Substitutions at the interface of an antibody Fv and a DUF4326 domain-containing protein

The starting design is an antibody Fv that sits against a largely helical face of its target, a DUF4326 domain-containing protein, with heavy CDR-H3 supplying much of the contact. All structures and binding outcomes described here come from computation rather than measurement.

Target sequence: MKPDITVVNKHHKAVGEYIGRGSPLGNPIPINNEIGDTRTVVIAKYKVWLDQKIADEDPVVCNELNRLAHIVMQDKPLRLVCYCKPQACHGDVIRAVLLKALKDLK

Starting design: VH: QVQLQQPGAELVKPGASVKLSCKASGYDFTRFNMHWVKQRPGRGLEWIGRIRPYNGNTKYNEKFKSKATLTVDKPSSTAYMQLSSLTSEDSAVYYCARSISRIMPAFAYWGQGTTLTVSS VL: QAVVTQESALTTSPGETVTLTCRSSTGLGEYYYIPNWVQEKPDHLFTGLIGGTGLRFPGVPARFSGSLIGDKAALTITGAQTEDEAIYFCALLHNHQWVFGGGTKLTVL

Predicted complex (target, then binder):
Amino acid sequence: MKPDITVVNKHHKAVGEYIGRGSPLGNPIPINNEIGDTRTVVIAKYKVWLDQKIADEDPVVCNELNRLAHIVMQDKPLRLVCYCKPQACHGDVIRAVLLKALKDLK
Amino acid sequence: QVQLQQPGAELVKPGASVKLSCKASGYDFTRFNMHWVKQRPGRGLEWIGRIRPYNGNTKYNEKFKSKATLTVDKPSSTAYMQLSSLTSEDSAVYYCARSISRIMPAFAYWGQGTTLTVSS
Amino acid sequence: QAVVTQESALTTSPGETVTLTCRSSTGLGEYYYIPNWVQEKPDHLFTGLIGGTGLRFPGVPARFSGSLIGDKAALTITGAQTEDEAIYFCALLHNHQWVFGGGTKLTVL
């Protein structure tokens, strides 16, 4: 069965797991229009940040990723709730990490 | 299926060194950390250290830093632990154990253990 | 160095719910360590059960669940079975160091 992980906007009546500001996986890297950061650049920086947290075995990040993976392993849909969809966001990075990790757990 | 194959027993003399092996199969050896754990009867489990096979990076329990050296051989998918300056305190069962995933470190899959006896 | 404490022994009966606990002497709270639960059955047969806050590994029966309760990690067996008689170790990861608890001998009568 294919994992059911989607990134959804909180304003679209989505119920799921919040991944925005204040959550363990919230993007710590703001878009800074004054220096020309694009959404693509900020998301790429988030990926580096997340990969480093995983490599460092950071308890806050790893425990939350584990909790989210467990939901999917129970054959339940996982909705990653943020404020940025339909635009690209850090939730797409989280989804990719989870999908890759779920292959390890099969 | 994930398998971690270890020799059943090793007999060595005090003062010598020994190199214990853990041959991995059924998965991509380079993608998962390998841990080593010591068990003495009635003494529970002690974590010795771990190695990341893709780059050889290691972390050790401080207690074992001068005792154990972890290495890998990628072509043979084999992890090694060398124990030096052996004493009777080193007589134990030694396990290799693989992490569960890249996002959650854990002792998921275990070898059968190698019983090391240090005796004159 | 942190000390990880577990109950030395617990007794339960088939069908009962039992909870094993695991505590760090440093008292770092649930956000500062990664727990792992391992089962040892006779003849040194070790099997990983649960990692992190509740990730059940492939093939582990659904009656096993993991949680964090304050400064403790918990393993709950809902509807214990006779084959669950074993020694259960927890391990806590903090700052690149794993520390095992002393193990809990679970007897199922």
């Amino acid at each position: 069965m294919k994992p059911d992980i989607t990134v959804v906007n909180k304003h679209h009546k989505a119920v799921g797991e919040y991944i925005g500001r204040g959550s363990p996986l919230g993007n710590p890297i703001p878009i800074n229009n004054e220096i020309g950061d694009t959404r693509t650049v900020v998301i790429a920086k988030y990926k580096v940040w997340l990969d480093q947290k995983i490599a460092d075995e950071d308890p806050v990040v790893c425990n939350e990723l584990n909790r989210l993976a467990h939901i999917v392993m129970q054959d339940k849909p996982l909705r990653l709730v943020c404020y940025c969809k339909p635009q690209a966001c850090h939730g797409d990075v989280i989804r990719a990490v989870l999908l890759k990790a779920l292959k390890d757990l099969k | 299926q994930v398998q971690l194959q270890q020799p059943g027993a090793e007999l060595v003399k005090p003062g010598a060194s020994v190199k214990l092996s853990c041959k991995a199969s059924g998965y991509d050896f380079t993608r998962f950390n390998m841990h080593w754990v010591k068990q003495r009867p009635g003494r529970g489990l002690e974590w010795i250290g771990r190695i990341r096979p893709y780059n050889g990076n290691t972390k050790y329990n401080e207690k074992f830093k001068s005792k154990a050296t972890l290495t890998v051989d990628k072509p043979s998918s084999t992890a090694y632990m060398q124990l030096s300056s052996l004493t009777s305190e080193d007589s134990a069962v030694y396990y290799c154990a693989r992490s569960i995933s890249r996002i959650m470190p854990a002792f998921a899959y275990w070898g059968q253990g190698t019983t090391l006896t240090v005796s004159s | 160095q942190a000390v990880v404490t577990q109950e030395s022994a617990l007794t339960t009966s088939p069908g009962e719910t039992v909870t094993l606990t695991c505590r760090s002497s440093t008292g770092l709270g649930e956000y500062y360590y990664i727990p792992n639960w391992v089962q040892e059955k006779p003849d040194h047969l070790f099997t990983g059960l649960i990692g992190g806050t509740g990730l059940r590994f492939p093939g582990v029966p659904a009656r096993f669940s993991g949680s964090l309760i304050g400064d403790k990690a918990a393993l709950t067996i809902t509807g214990a079975q006779t084959e669950d008689e074993a020694i259960y170790f927890c391990a806590l990861l903090h700052n690149h160091q794993w520390v095992f608890g002393g193990g809990t001998k679970l007897t199922v009568l």

Numbering runs sequentially along each chain and follows no antibody scheme. Antibody residues are labelled heavy or light, and all others belong to the target.

In CDR-H3, heavy I103 rests against the nonpolar I54, L65 and A101. Heavy I100 and heavy S101 touch L105, heavy M104 meets N66, and heavy P105 meets E57. Heavy R102 and heavy R31 form salt bridges with D104, which heavy F32 also touches, while heavy R52 hydrogen-bonds to the backbone of A55. Light CDR-L2 covers M73 and L105. Each candidate is made from the best design so far, the incumbent, and compared with it.

Candidate 1 combines light P58A and light H96F. The proline lies against L105, and the histidine grazes D56 and E57. Predicted binding is about the same, so the incumbent stays. The phenylalanine packs along D56, E57 and D58, but the alanine has no stable partner and heavy R102 loses its salt bridge. Gains and losses may cancel.

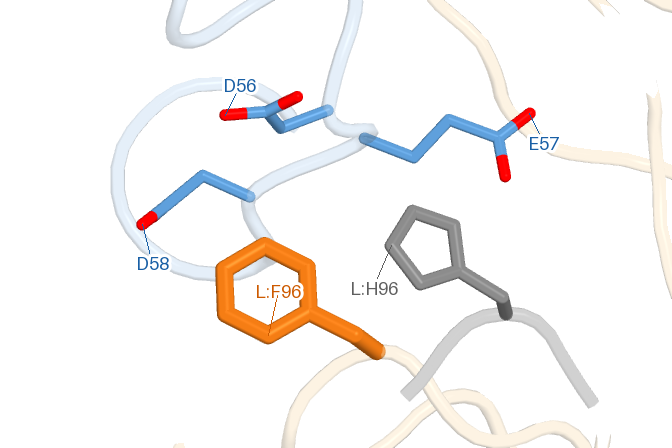
Light H96F beside D56, E57 and D58, with the old side chain in gray, the new one in orange and target residues in blue. In every panel, a dashed line is a polar contact in that particular model; a bond that most other predictions lack is treated as absent in the text.

Candidate 2 makes heavy P105Y, replacing the CDR-H3 proline that touches E57. It is predicted to bind worse and is dropped. The tyrosine retains E57, reaches C62 and hydrogen-bonds to the backbone of I54. These added contacts do not explain the decline; perhaps the rigid proline helps shape the loop.

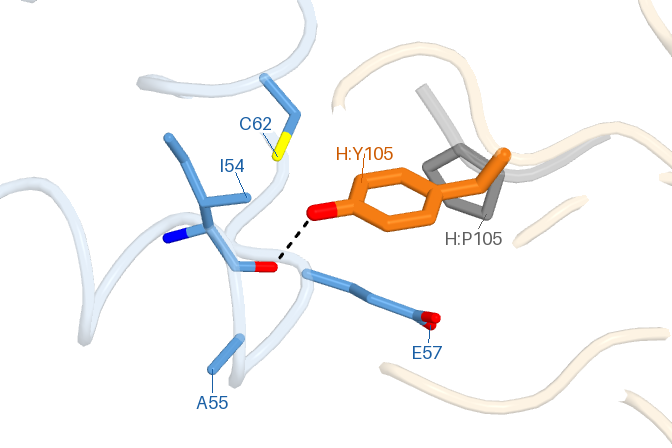
Heavy P105Y with target residues I54, A55, E57 and C62.

Candidate 3 carries light Y32Q, at a CDR-L1 tyrosine that only brushes P59. The predicted effect is positive, and this becomes the incumbent. The glutamine is just as peripheral, but light H96 gains hydrogen bonds to E57 and the D56 backbone, and light R56 meets H70, while light L55 leaves M73. The benefit is probably indirect, with the slimmer side chain letting neighbouring loops settle differently.

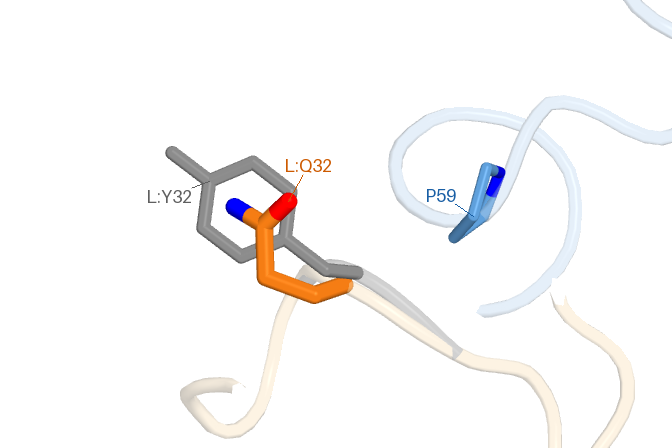
Light Y32Q next to target residue P59.

Candidate 4 pairs heavy I100L with heavy R102Y. The isoleucine touches L105, while the arginine lies along K100 and pairs with D104. Together they are predicted to boost binding greatly, and both are carried forward. The leucine keeps L105, and the tyrosine gives up the salt bridge to pack against I54, K100 and A101. Light-chain contacts also appear at V60, H70 and M73. An aromatic ring plausibly suits this partly nonpolar patch better than a positive charge beside K100, although neither substitution is tested alone.

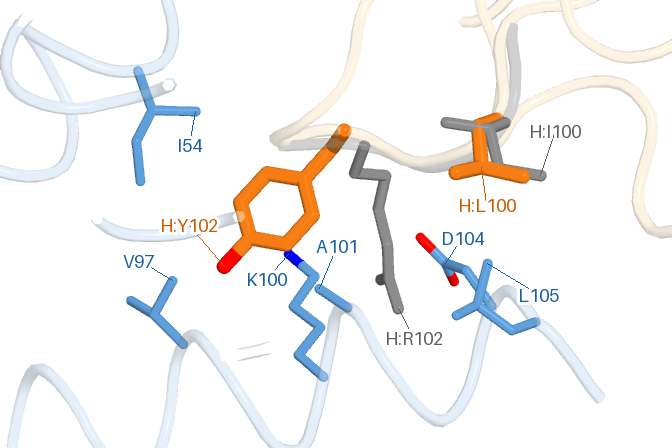
Heavy R102Y and heavy I100L among target residues I54, K100, A101, D104 and L105.

Candidate 5 introduces light Y31D and light T53D, where the old residues contact V60 and N63 respectively. By the model it is far less likely to bind, and the incumbent stands. Light D31 finds no lasting contact, and light D53 lies against R67 without forming a salt bridge. Removing the aromatic cover from V60 may be costly, as may drawing a carboxylate out of water without a good partner.

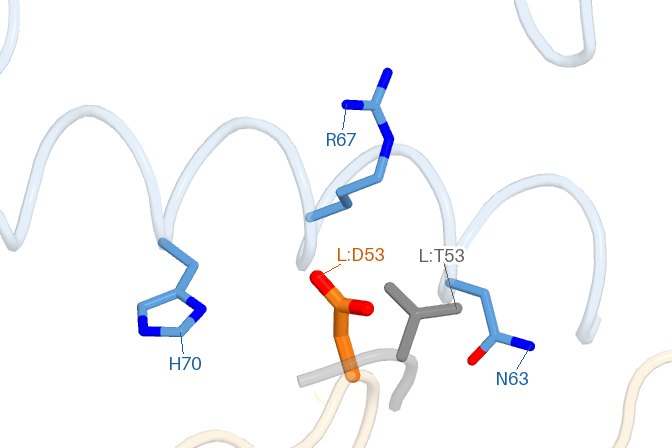
Light T53D with target residues N63, R67 and H70.

Candidate 6 makes heavy S101N and light I34Y. In the incumbent the serine touches D104, and the isoleucine sits on P59 and C62. The predicted effect is strongly negative, so neither is kept. The asparagine moves to A101, while the tyrosine leaves the isoleucine's patch and bonds to the N63 backbone. Light Y33 and light T53 both lose their hold on N63, suggesting that the larger ring crowds them.

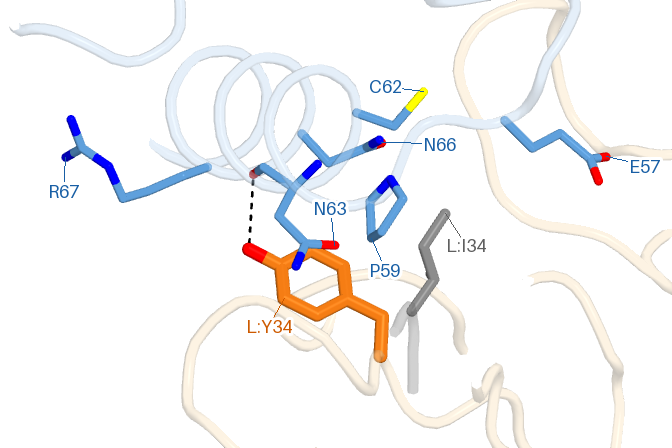
Light I34Y near target residues P59, C62, N63 and N66.

Candidate 7 places a lysine in CDR-L3 with light L93K, where the leucine rests against E57. It is predicted to bind much worse and is discarded. The lysine does form a salt bridge with E57, but other light-chain residues lose their packing against C62, N63 and N66. The charge pair apparently cannot repay the cost of burying a lysine and disturbing the surrounding fit.

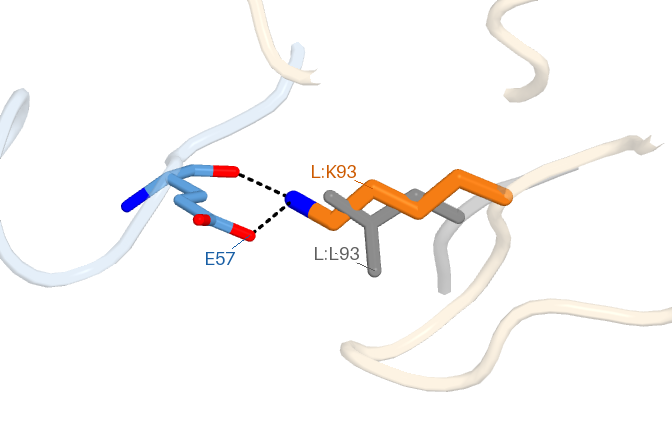
Light L93K beside target residue E57.

Candidate 8 joins heavy R31K to heavy Y102P. The arginine pairs with D104, and the tyrosine covers I54, K100 and A101. These substitutions are predicted to diminish binding sharply, and the incumbent remains. The lysine preserves the salt bridge but sits near the like-charged K100, while the proline merely skims I54 and D104. Heavy I103 also loses its packing against N66. Loss of the aromatic ring and a constrained backbone are plausible causes, though the lysine may contribute.

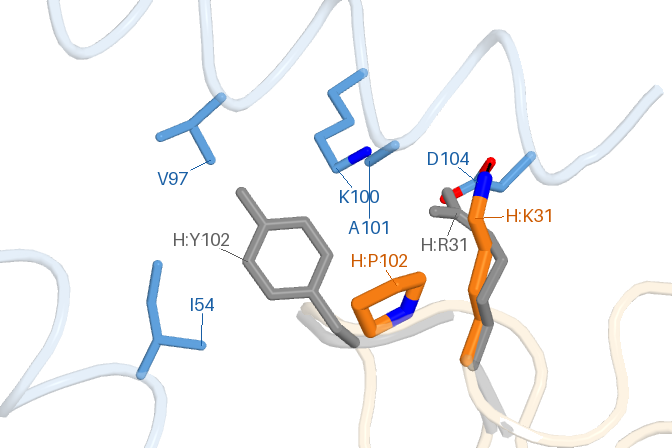
Heavy Y102P and heavy R31K with target residues I54, K100, A101 and D104.

Candidate 9 alters CDR-L2 with light G52V and light F57L, whose original residues make only glancing contact with N63 and M73 respectively. The model makes it far less likely to bind, and it is set aside. The valine presses on N66, the leucine has no regular partner, and the Fv shifts on the target, separating heavy I103 from N66. There may be no room for a branched side chain where the glycine sits.

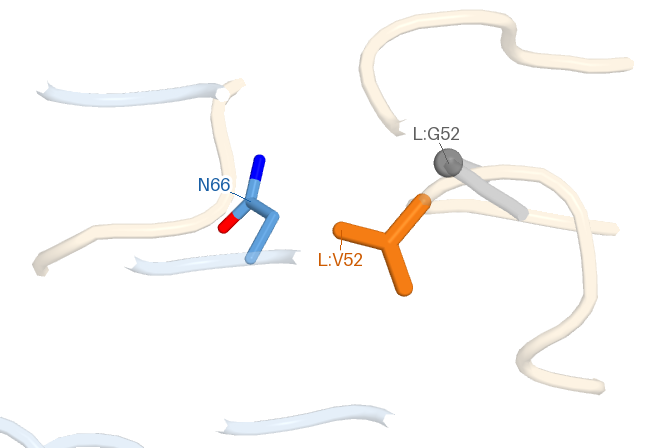
Light G52V near target residue N66, with the old binder laid onto the new pose.

Candidate 10 contains light Y31W and light L55T. The tyrosine lies on V60, and the leucine spans N66, H70 and M73. Predicted binding is much worse, so both are dropped. The tryptophan holds V60 and reaches P24, but the threonine makes no persistent contact, and neighbouring CDR-L2 contacts with H70, M73 and L105 disappear. Shortening the leucine seems the likelier problem, although the pair does not isolate it.

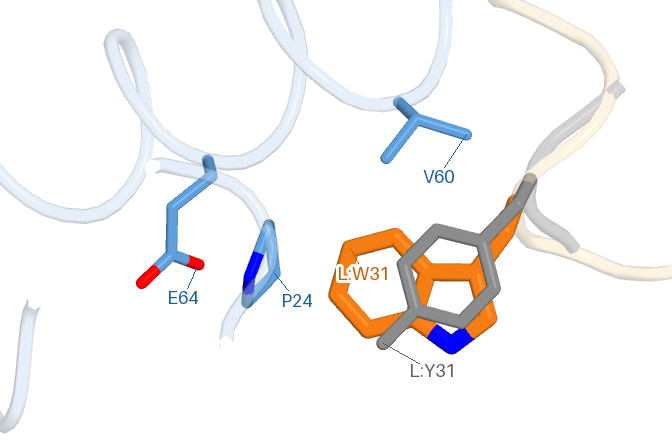
Light Y31W with target residues P24, V60 and E64.

Candidate 11 makes heavy M104N alone, at the methionine that lies against N66. The predicted effect is neutral, and the incumbent keeps its methionine. The asparagine maintains the packing and adds a hydrogen bond to N66. That bond may only offset the water that the two amides must shed to meet.

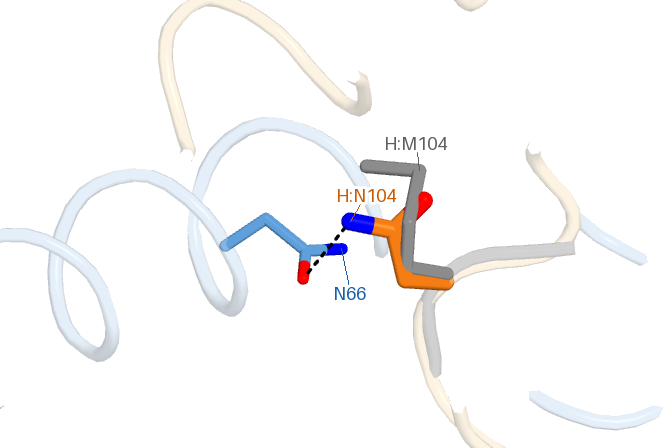
Heavy M104N beside target residue N66.

Candidate 12 combines heavy I103S and light G54P. The isoleucine packs against I54, L65, N66 and A101, and its backbone bonds to N66; the glycine scarcely reaches H70. This candidate is predicted to bind far worse and is rejected. It cannot be placed reliably on the target, so its contacts are unknown. Serine would remove much nonpolar surface and proline could distort CDR-L2, and either might be responsible.

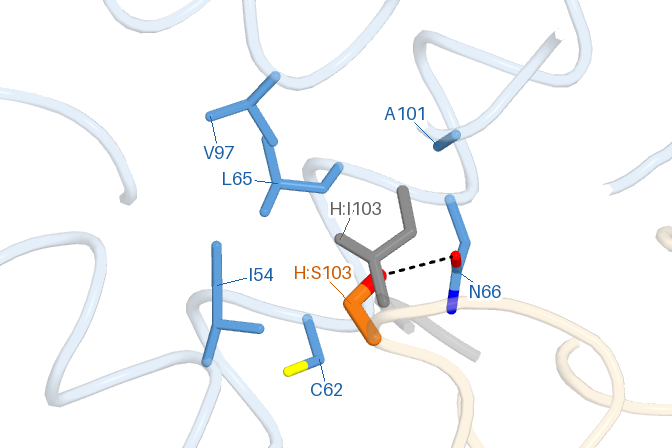
Heavy I103S among target residues I54, L65, N66 and A101.

Candidate 13 removes a side chain with light H96G, where the histidine now rests on D56. Predicted binding is essentially unchanged, and the substitution is not adopted. The glycine only brushes E57. Taken with the phenylalanine in candidate 1, this suggests that little depends on the side chain here.

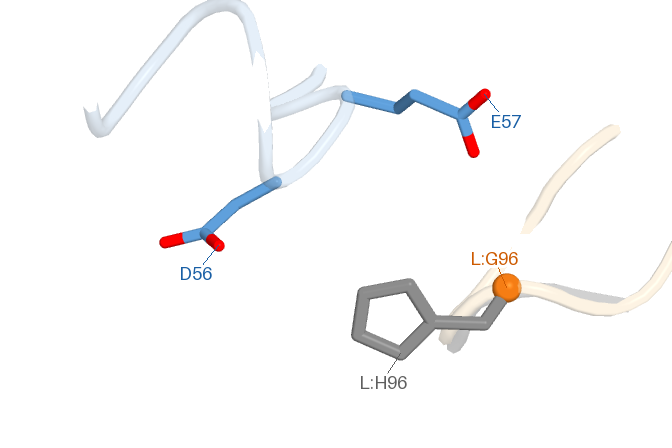
Light H96G with target residues D56 and E57.

Candidate 14 carries heavy S101G and light T53N, replacing residues that touch D104 and N63 respectively. The predicted effect is strongly negative, leaving the incumbent in place. No dependable binding arrangement emerges, so contacts offer no explanation. Glycine might loosen CDR-H3, or asparagine might fit less well than threonine beside N63.

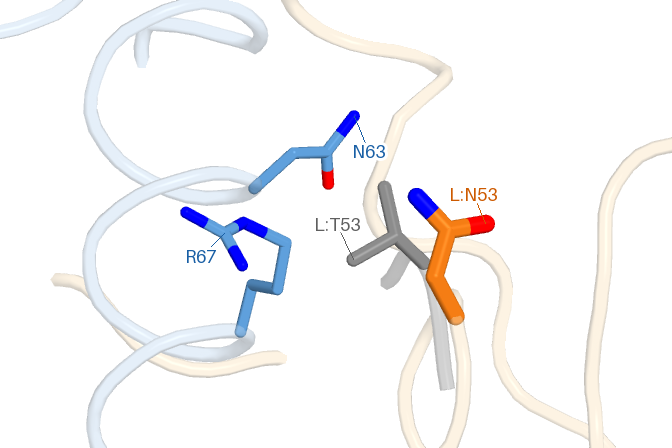
Light T53N near target residues N63 and R67, with the variant laid onto the earlier design's pose.

Candidate 15 pairs heavy F32D with heavy Y102F. The original phenylalanine touches D104, and the tyrosine lies over I54, K100 and A101. By the model, binding becomes far less likely, and neither is retained. The position of the Fv is too uncertain to assign contacts. An aspartate beside D104 would be expected to repel it, though loss of the tyrosine hydroxyl may also matter.

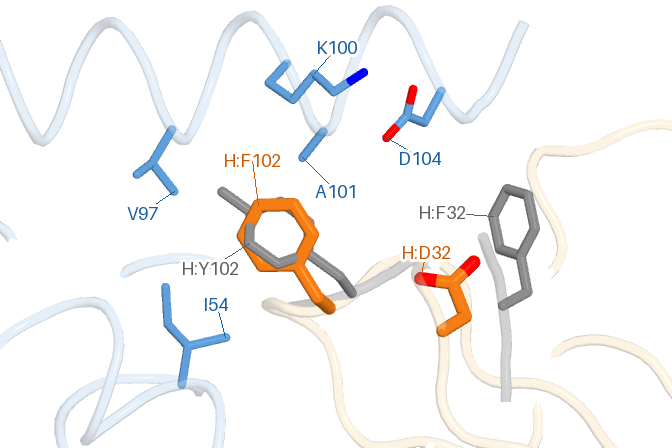
Heavy Y102F and heavy F32D with target residues I54, V97, K100, A101 and D104.

Candidate 16 makes heavy L100W and light Y33L. The leucine contacts L105, and the tyrosine bonds to N63 through its backbone. The pair is predicted to diminish binding greatly and is discarded. The backbone bond survives and the tryptophan reaches both M73 and L105, yet light-chain packing against C62, N63 and N66 is lost. The bulky indole may wedge the surfaces apart, or the tyrosine ring may be needed to support CDR-L1.

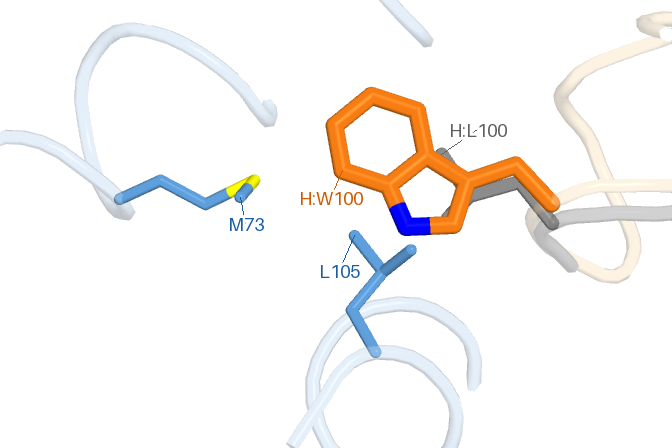
Heavy L100W beside target residues M73 and L105.

Candidate 17 brings heavy M104N together with light G54N. The methionine lies against N66, and the glycine grazes H70. It is predicted to bind better and becomes the incumbent. Heavy N104 again hydrogen-bonds to N66, while light N54 packs against R67 and light T53 exchanges its packing with N63 for a backbone hydrogen bond. Because heavy M104N alone is neutral in the same background, the gain appears to need light G54N, which extends the interface along the helix. The two may also cooperate.

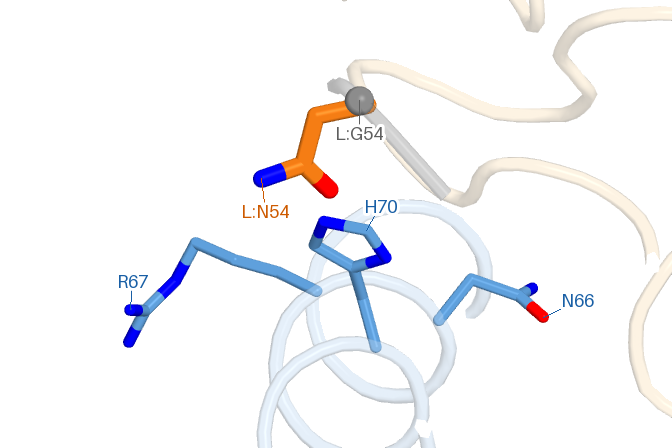
Light G54N with target residues N66, R67 and H70.

Candidate 18 makes light H94R, at a CDR-L3 histidine with no consistent target contact. Predicted binding hardly changes, and the incumbent stays. The arginine does not engage the target either, which probably explains the indifference.

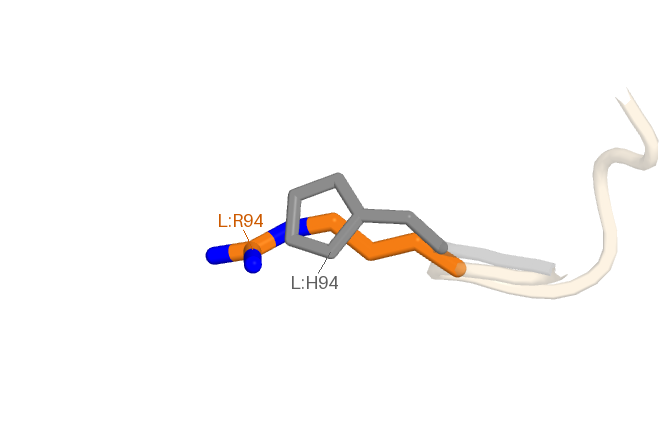
Light H94R, with no target residue close enough to be drawn.

The best design overall is candidate 17, which is predicted to bind far better than the start and has a confidently modelled interface. It carries heavy I100L, heavy R102Y, heavy M104N, light Y32Q and light G54N.

Final design: VH: QVQLQQPGAELVKPGASVKLSCKASGYDFTRFNMHWVKQRPGRGLEWIGRIRPYNGNTKYNEKFKSKATLTVDKPSSTAYMQLSSLTSEDSAVYYCARSLSYINPAFAYWGQGTTLTVSS VL: QAVVTQESALTTSPGETVTLTCRSSTGLGEYQYIPNWVQEKPDHLFTGLIGGTNLRFPGVPARFSGSLIGDKAALTITGAQTEDEAIYFCALLHNHQWVFGGGTKLTVL

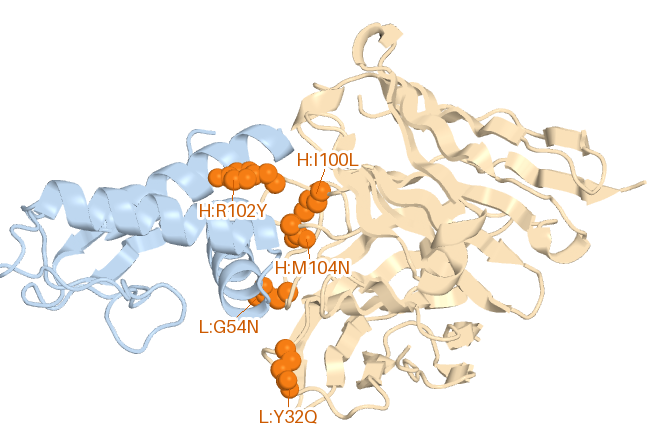
The whole final complex, with the target in pale blue, the binder in pale orange and side chains that differ from the start as orange spheres.

Against this target, the predictions favor a largely nonpolar CDR-H3 core: isoleucine at heavy 103 against I54, L65 and A101, leucine at heavy 100 against L105, and tyrosine at heavy 102 over I54, K100 and A101. In the final model that tyrosine also bonds to the V97 backbone. Around this core, heavy R31 and heavy F32 meet D104, heavy R52 pairs with E57, and heavy P105 packs beside it. N66 accepts either methionine or asparagine at heavy 104.

On the light chain, the predictions favor an aromatic residue at light 31 over V60 and medium-sized aliphatic residues at light 34, 55 and 93, with light L55 spanning N66, A69, H70 and M73. They also favor glutamine at light 32 and, alongside heavy N104, asparagine at light 54 against R67. Backbone hydrogen bonds secure N63 and H70, while light 94 and 96 appear tolerant.

The predictions disfavor lysine at light 93 and tyrosine at heavy 105, despite the polar bonds they add. Paired substitutions suggest, less certainly, avoiding smaller residues at heavy 102, heavy 103 and light 55, extra bulk at heavy 100, light 34 and light 52, and aspartate at heavy 32, light 31 and light 53. Above all, the favored designs keep both chains seated along the target helix from C62 to M73, and a new contact is rarely predicted to be worth disturbing that fit.